# A minibinder against an Actinomycetes helix-turn-helix protein

The target was a helix-turn-helix domain-containing protein from Actinomycetes.

Target sequence: MAEQQRGRRAIEVGPTGETVAANIKRLRDRRGMTTRQLSGVLERAGRAIPASGITRMEKAERVVTADELTALAAALQVNPSALLLPLKDGPAELIEITGVGQVGAERAWDWMDGEMPIAEIKPGDPTGAILQFQVDARPAGRRLQLGVSDG

Starting binder sequence: KTVTLTDPQRGQKLTLDYDAKKDELRVTIEKFENGKLVAKKEFTIPEAKKKFEAGDEKMIEYIKSELRSFFAKPEAFVKSVLDLLKKNFANSN

Structure prediction before any mutation:
């Protein structure tokens, strides 16, 4: 028996895409905006997304590109992290992240803020791991700086 | 021996100054706004290496509590404190 194969899109919406979908809906509702009104804001800002496209994004039936993510964050008056992560911060709460799996909510937000690596820090050199992460994740003026002198 | 950890984004500085002859750890926490010192707290922990090697978690929790009460978001400092103390004590000759 041959299974029917249908065409597949190159990328399907994963857990982070579902989070973005939910957050777009939540934030649009909080601002009392219709999808048409949000579409109008995006068009005036130079990155149009039709109202039907926003509806499909909110249902996780359409991917959100990187350019669309930043435009949506600006239009909804939040930062991109507020679209990429759910509003969970409890010490026992877990967040599912595309490409990462399940992680603690505090670790996810610290990672998204550029404070800490997403992977667990091995006990040998925690300070070194944090500093190395920030070299790649932050401009120089926003990095932790370690100084050592012998007297 | 002196170890400093500075977060210029938040204007936060931690200084650990260990005196091996007295086994005393002086901890200085400072807050800066626009490059100017606006708040400073300093305290000394006697018998610091002895307490650390004996597994005295009260010393670590005291430092963490002071960081959390003084800084708005000290988590990177808090997570680094044990490692910096371990390295500082290991080189206390």
């Amino acid at each position: 028996m041959a299974e029917q194969q249908r065409g597949r899109r190159a990328i399907e919406v994963g857990p982070t895409g579902e989070t973005v979908a939910a957050n777009i809906k939540r934030l649009r509702d909080r601002r009392g905006m219709t999808t048409r009104q949000l579409s109008g804001v995006l068009e005036r800002a130079g990155r149009a997304i039709p109202a039907s496209g926003i509806t499909r994004m909110e249902k996780a039936e359409r991917v959100v590109t990187a350019d669309e993510l930043t435009a949506l964050a600006a239009a909804l008056q939040v930062n991109p992290s507020a679209l990429l992560l759910p509003l969970k911060d409890g010490p026992a709460e877990l967040i599912e992240i595309t490409g990462v799996g399940q992680v603690g909510a505090e670790r996810a937000w610290d990672w998204m803020d550029g404070e800490m690596p997403i992977a667990e820090i091995k006990p040998g050199d925690p300070t070194g791991a944090i500093l190395q992460f920030q070299v790649d994740a932050r401009p120089a003026g926003r990095r932790l700086q370690l100084g050592v002198s012998d007297g | 021996k002196t170890v400093t950890l500075t977060d210029p984004q938040r204007g936060q500085k931690l200084t650990l100054d260990y005196d091996a002859k007295k086994d005393e750890l002086r901890v200085t926490i400072e807050k800066f706004e626009n490059g100017k010192l606006v708040a400073k707290k300093e305290f000394t922990i006697p018998e610091a290496k002895k307490k650390f090697e004996a597994g005295d978690e009260k010393m670590i929790e005291y430092i963490k509590s002071e960081l959390r009460s003084f800084f708005a978001k000290p988590e990177a400092f808090v997570k680094s404190v044990l490692d910096l103390l371990k390295k500082n004590f290991a080189n206390s000759n």

All structures here were computer models, and all binding effects were predicted from them rather than measured.

## The first strand and the face of helix 3

The first design made the binder swaps T4G+F77G+L84F. T4, in strand 1, had paired with the backbone of the target's G147. In helix 3, F77 had rested on the target's L144, while L84 only grazed T127 and L146. The variant showed greatly reduced predicted binding, and the starting design remained the incumbent. No reliable bound arrangement emerged. Glycine tends to destabilize strands and helices, but no single swap could be blamed.

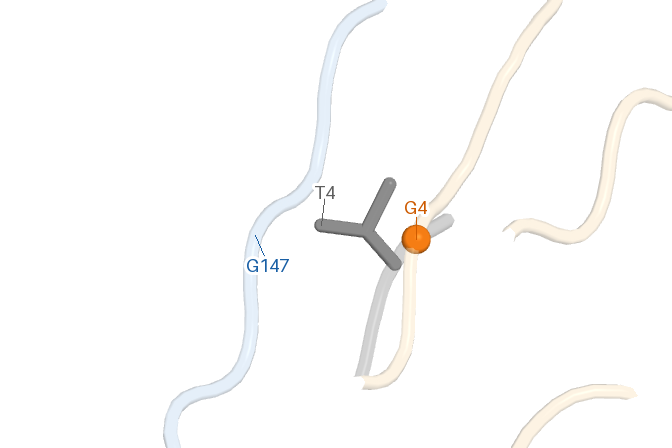
T4G near the target's G147, with the variant laid onto the earlier design's pose; in close-ups the old side chain is gray, the new one orange and target residues blue. Only one of the repeated predictions is pictured each time, with dashes for its possible hydrogen bonds; the discussion ignores those that don't recur across predictions.

S80I changed a helix 3 serine that had touched and hydrogen-bonded to the target's T127. The swap appeared to improve predicted binding, and this design became the incumbent. I80 lay against T127 and also reached I130, while the binder's A76 and K79 gained contact with the target's E115 and I130, respectively. Added nonpolar contact probably outweighed the lost hydrogen bond.

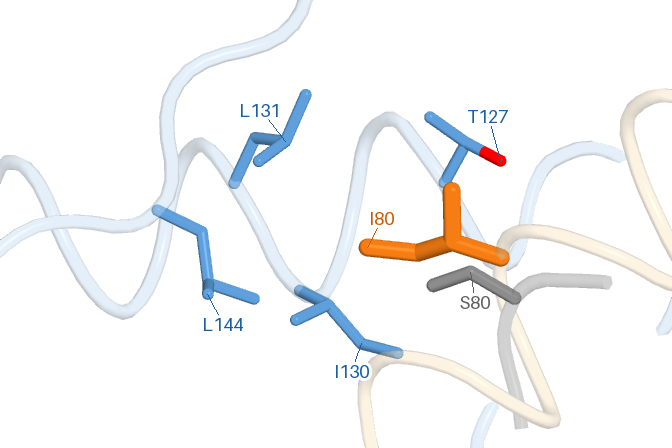
S80I with the target's T127, I130, L131 and L144.

K1E+I80F altered that isoleucine along with the binder's first residue, which had brushed the target's V148 to D150. The mutant was expected to bind less avidly than the incumbent and was set aside. E1 remained peripheral. F80 added contact with the target's L144, but the binder's L5 lost L146 and K79 lost I130. The ring may have been too bulky, although its effect was not isolated.

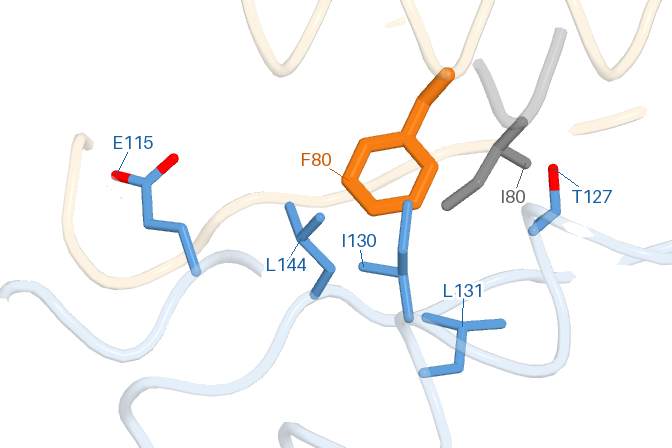
I80F with the target's E115, T127, I130, L131 and L144.

Next came T2W+D83W. The binder's T2 had paired with the backbone of the target's S149. D83, in helix 3, had touched the target's P126 and hydrogen-bonded to the side chain and backbone of T127, despite the like charge of D125 nearby. The swaps seemed to hurt binding in the model and were dropped. W2 kept the strand pairing, and W83 spread over D125 to T127 and bonded to the backbone of G124. However, the hydrogen bonds to T127 vanished, as did the salt bridge from the binder's K87 to D125, losses that broader contact perhaps could not repay.

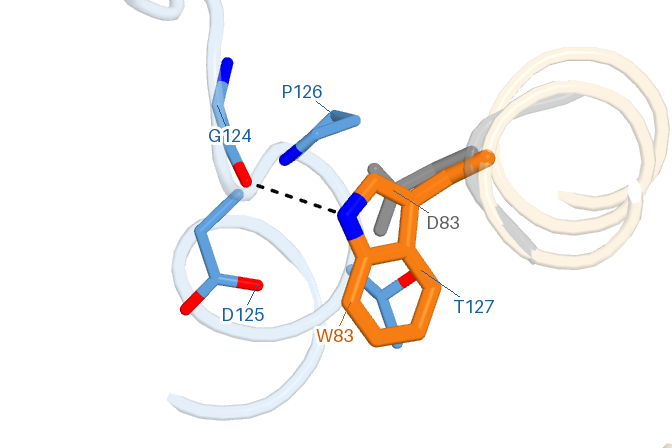
D83W with the target's G124, D125, P126 and T127.

## Charged positions and their neighbors

In L5P+R10W+E75K, the binder's L5 had leaned on the target's L146, R10 had formed a salt bridge with E115 close to R138, and E75 had faced the acidic E106 and D110. Engineered into the incumbent, these swaps greatly loosened predicted binding and were discarded. The model found no dependable placement. Proline lacks the backbone hydrogen needed for regular strand pairing and tryptophan cannot form a salt bridge, so any benefit of reversing the charge at 75 could have been masked.

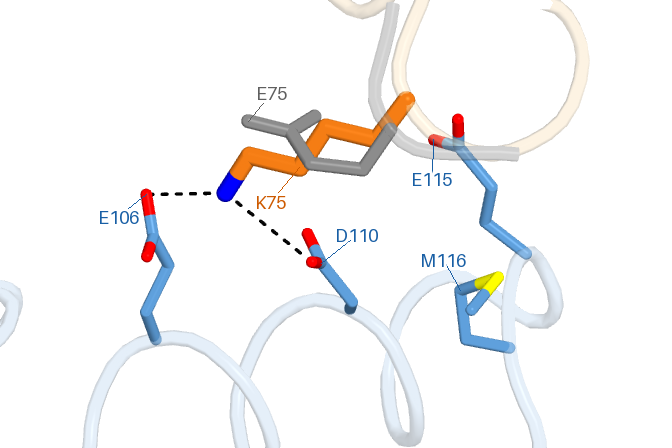
E75K with the target's E106, D110, E115 and M116.

T4E+K79T+K87G replaced the binder residues that met the target's G147 backbone, its M116 and I130, and its D125, respectively. The variant showed essentially unchanged predicted binding, and the incumbent stayed. E4 preserved the backbone pairing, T79 kept only I130, and G87 had no lasting contact. The K87 salt bridge thus looked dispensable, unless gains such as the binder's L84 meeting the target's L146 compensated.

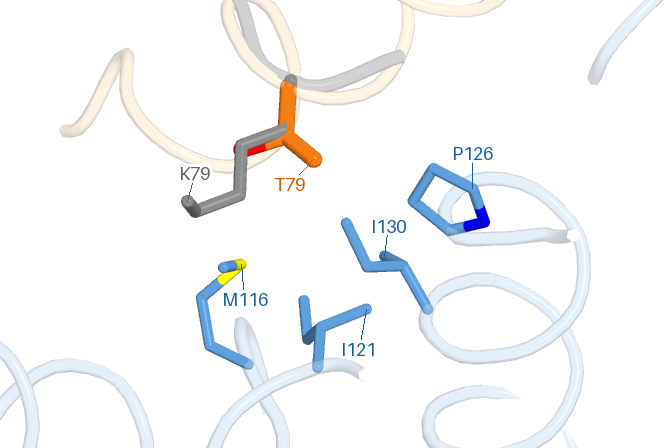
K79T with the target's M116, I121, P126 and I130.

K73E+D83A+K86A changed the binder's hydrogen-bonding aspartate and lysines that had only skimmed the target, K73 at D113 and E115, and K86 at P123. The combination appeared to impair predicted binding and was not kept. A83 still touched P126 but could not bond to T127, and the other new residues made no stable contact. Either the lost bonds or an acid introduced near an acidic surface could have been responsible.

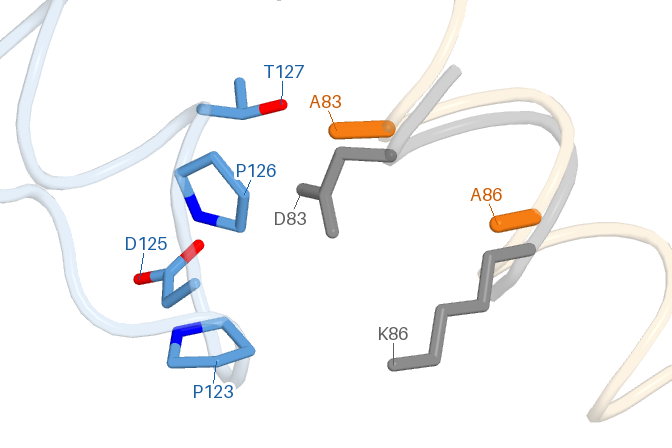
D83A and K86A with the target's P123, D125, P126 and T127.

T6I+A76I+K79I introduced isoleucines where the binder had paired with the backbone of the target's Q145, touched E115, and lain across M116 and I130, respectively. The mutant was expected to bind more avidly and became the incumbent. I6 kept the pairing, I76 covered both E115 and M116, and I79 sat lightly near M116, P126 and I130. Fuller coverage by I76 and the strand preference of I6 were plausible contributors, though neither was tested alone.

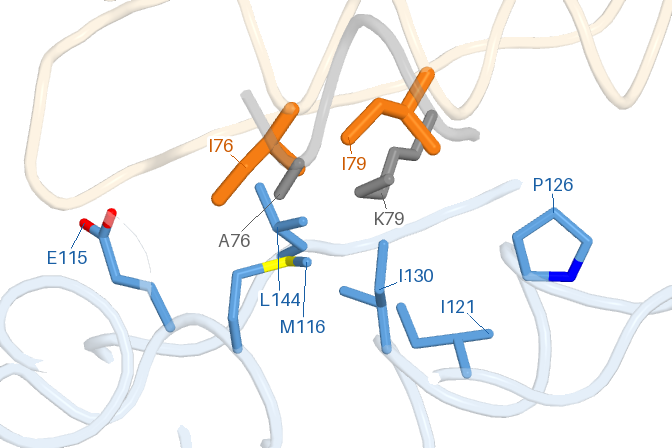
A76I and K79I with the target's E115, M116, I121, P126, I130 and L144.

T4S+D83R revisited the binder positions facing the target's G147 and its D125 to T127 stretch. The swaps seemed to hurt modelled binding badly and were dropped. S4 held the strand pairing. R83 turned the repulsion with D125 into a salt bridge, but the hydrogen bonds to T127 and the binder's K87 bridge disappeared. Matching the neighboring charge apparently did not make up for these losses.

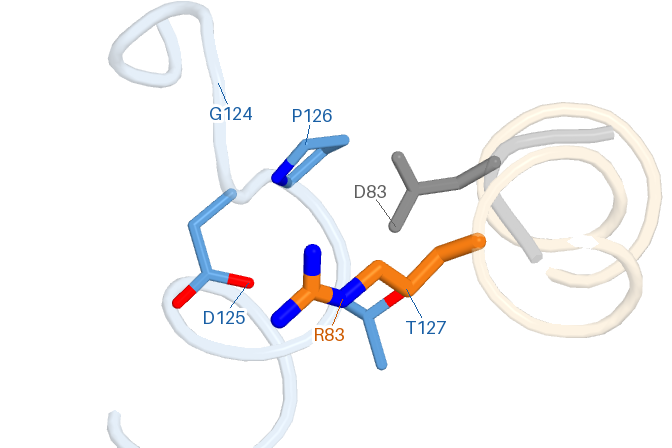
D83R with the target's G124, D125, P126 and T127.

## Position 80 and the loop before helix 3

In the incumbent, the binder's loop residue K73 now formed salt bridges with the target's D110 and E115, and I80 rested on T127. Engineered into it, K73R+I80R sharply loosened predicted binding and was not retained. R73 kept only D110, while R80 left T127 for I130 and L144. A charged group among those nonpolar side chains was probably costly.

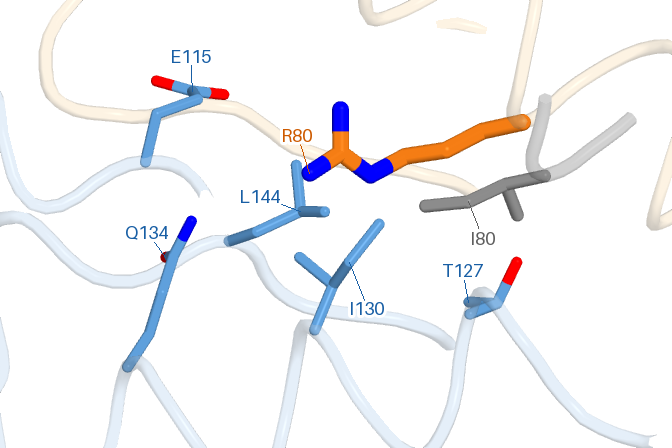
I80R with the target's E115, T127, I130, Q134 and L144.

K73R+I80T altered the same contacts with a smaller residue at 80. The variant showed reduced predicted binding, leaving the incumbent in place. R73 again bridged only to the target's D110, and T80 scarcely reached T127. Threonine branches like isoleucine but offers less nonpolar surface, which might explain a milder loss than with arginine.

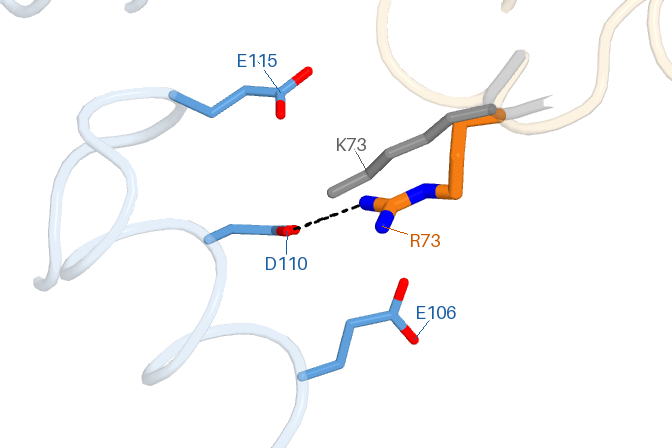
K73R with the target's E106, D110 and E115.

K73R+I80Q varied the same pair with an amide at 80. It appeared to impair predicted binding severely and was discarded. Q80 hydrogen-bonded to the target's T127 and touched I130, but R73 lost steady contact and the binder's K87 lost its salt bridge. Since these designs shared K73R, their differences suggested that long polar residues suited position 80 especially poorly. The cost of K73R itself remained unknown.

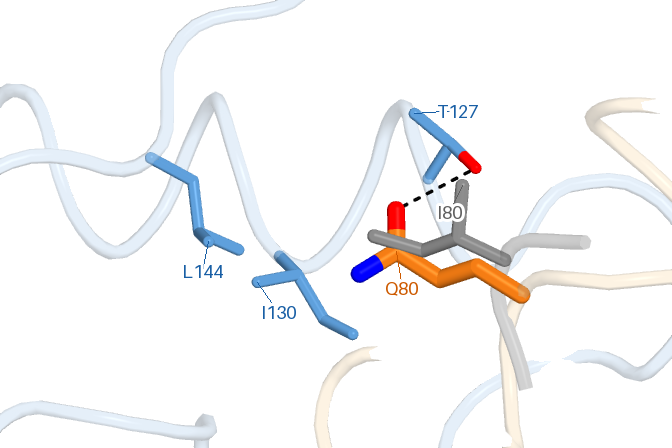
I80Q with the target's T127, I130 and L144.

## Helix 2, the first loop and position 83

E66N changed a residue in the binder's helix 2 that had no lasting target contact. The mutant was expected to bind much as the incumbent did and was not adopted. N66 also stayed clear of the target, the likely reason for the indifference, although the binder's Q9 lost a hydrogen bond to the target's R142.

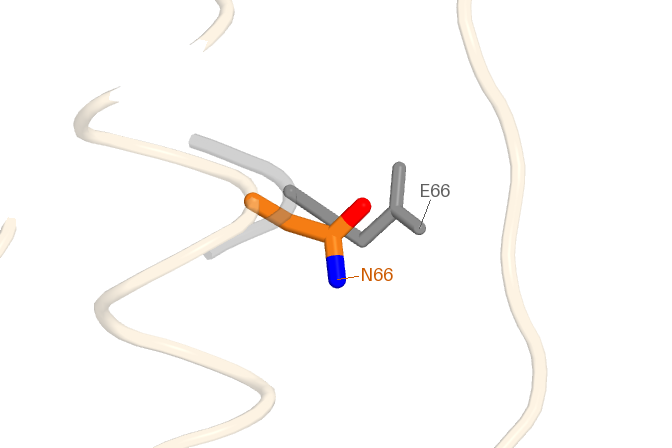
E66N, with no target residue close enough to be drawn.

P8A+D83I replaced a binder loop proline lying against the target's R143 and the aspartate bonded to T127. The swaps seemed to hurt computed binding greatly and were dropped. A8 lost contact, while I83 touched P126 and T127 without hydrogen bonds. Nonpolar contact was possibly a poor substitute at this position.

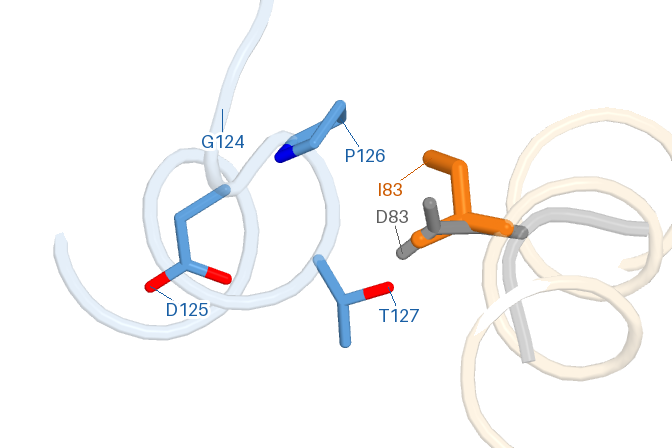
D83I with the target's G124, D125, P126 and T127.

P8S changed only the proline beside the target's R143. Engineered into the incumbent, it roughly preserved predicted binding and was not carried forward. S8 merely brushed the target's G141 and Q145. The proline's contact therefore seemed to matter little, casting more suspicion on D83I in the previous design.

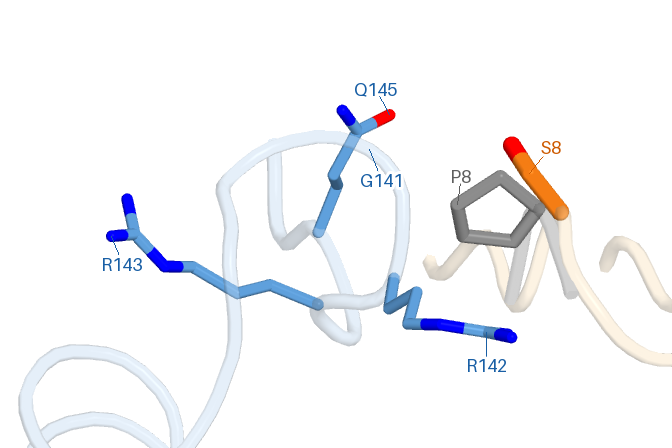
P8S with the target's G141, R142, R143 and Q145.

L5T+D83Y altered the binder's contact with the target's L146 and its hydrogen bonds to T127. The variant showed greatly reduced predicted binding, and the incumbent stood. With no trustworthy bound model, the cause was unclear, though weakening the strand and helix contacts together could have unseated the binder.

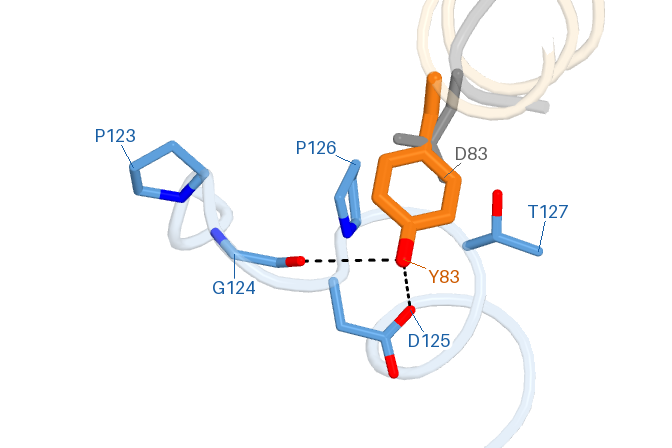
D83Y with the target's P123, G124, D125, P126 and T127.

Q9V+R10K changed the binder's first loop, where Q9 had hydrogen-bonded to the target's R138 and R142, and R10 had formed a salt bridge with E115. The pair appeared to improve predicted binding and gave a new incumbent. V9 lay against R142, joined by the binder's P8, and K10 kept the salt bridge. Nonpolar contact with the arginine may have been worth more than exposed hydrogen bonds, but the credit could not be divided between the swaps.

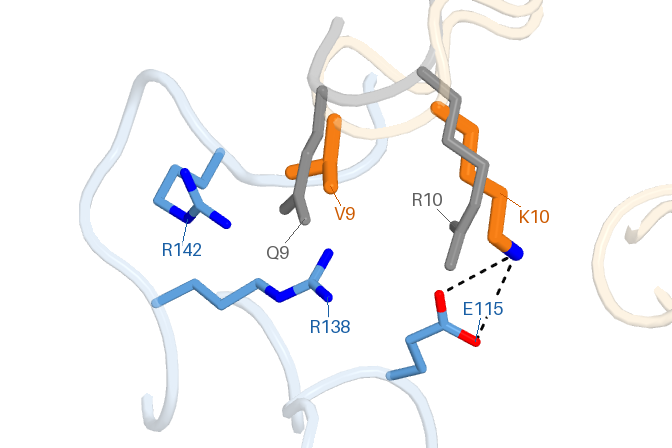
Q9V and R10K with the target's E115, R138 and R142.

K10R+K73S+D83E changed the binder's lysines bridging to the target's acidic D110 and E115 patch, plus the aspartate bonded to T127. The mutant was expected to bind far less avidly and was set aside. R10 kept its bridge, but S73 lost contact. E83 still faced the like charge of D125 yet no longer bonded to T127, suggesting that length mattered there as well as charge.

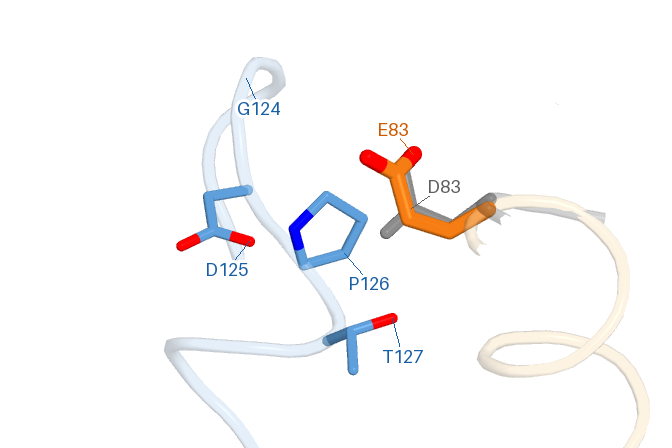
D83E with the target's G124, D125, P126 and T127.

## The whole interface

The best design carried T6I+Q9V+R10K+A76I+K79I+S80I. Its interface was confidently modelled, and its predicted binding was far better than that of the start.

Final binder sequence: KTVTLIDPVKGQKLTLDYDAKKDELRVTIEKFENGKLVAKKEFTIPEAKKKFEAGDEKMIEYIKSELRSFFAKPEIFVIIVLDLLKKNFANSN

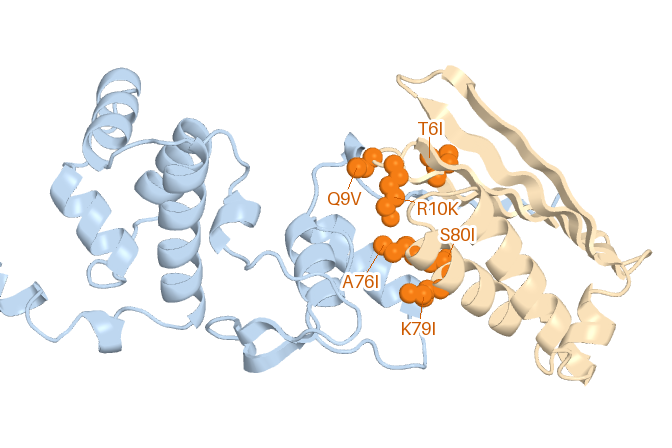
The final complex, with the target pale blue, the binder pale orange and side chains that differ from the start as orange spheres.

The predictions favored a binder strand paired through positions 2, 4 and 6 with the backbone of the target's S149, G147 and Q145, with nonpolar V3 and L5 against V148, L144 and L146. On helix 3 they favored isoleucine at 80 against the target's T127, alongside I76, F77 and I79 over E115, M116, L144 and P126. They also favored the short aspartate at 83 that bonded to T127: every design replacing it fared worse, although each carried other swaps. The preferred loops placed valine at 9 against the target's R142 and lysines at 10 and 73 by its acidic patch.

Binder positions 8 and 66, and perhaps 87, looked tolerant. The predictions argued against polar or aromatic residues at 80, against replacing D83 merely to relieve its repulsion with the target's D125, and, more tentatively, against glycine or proline in the pairing strand.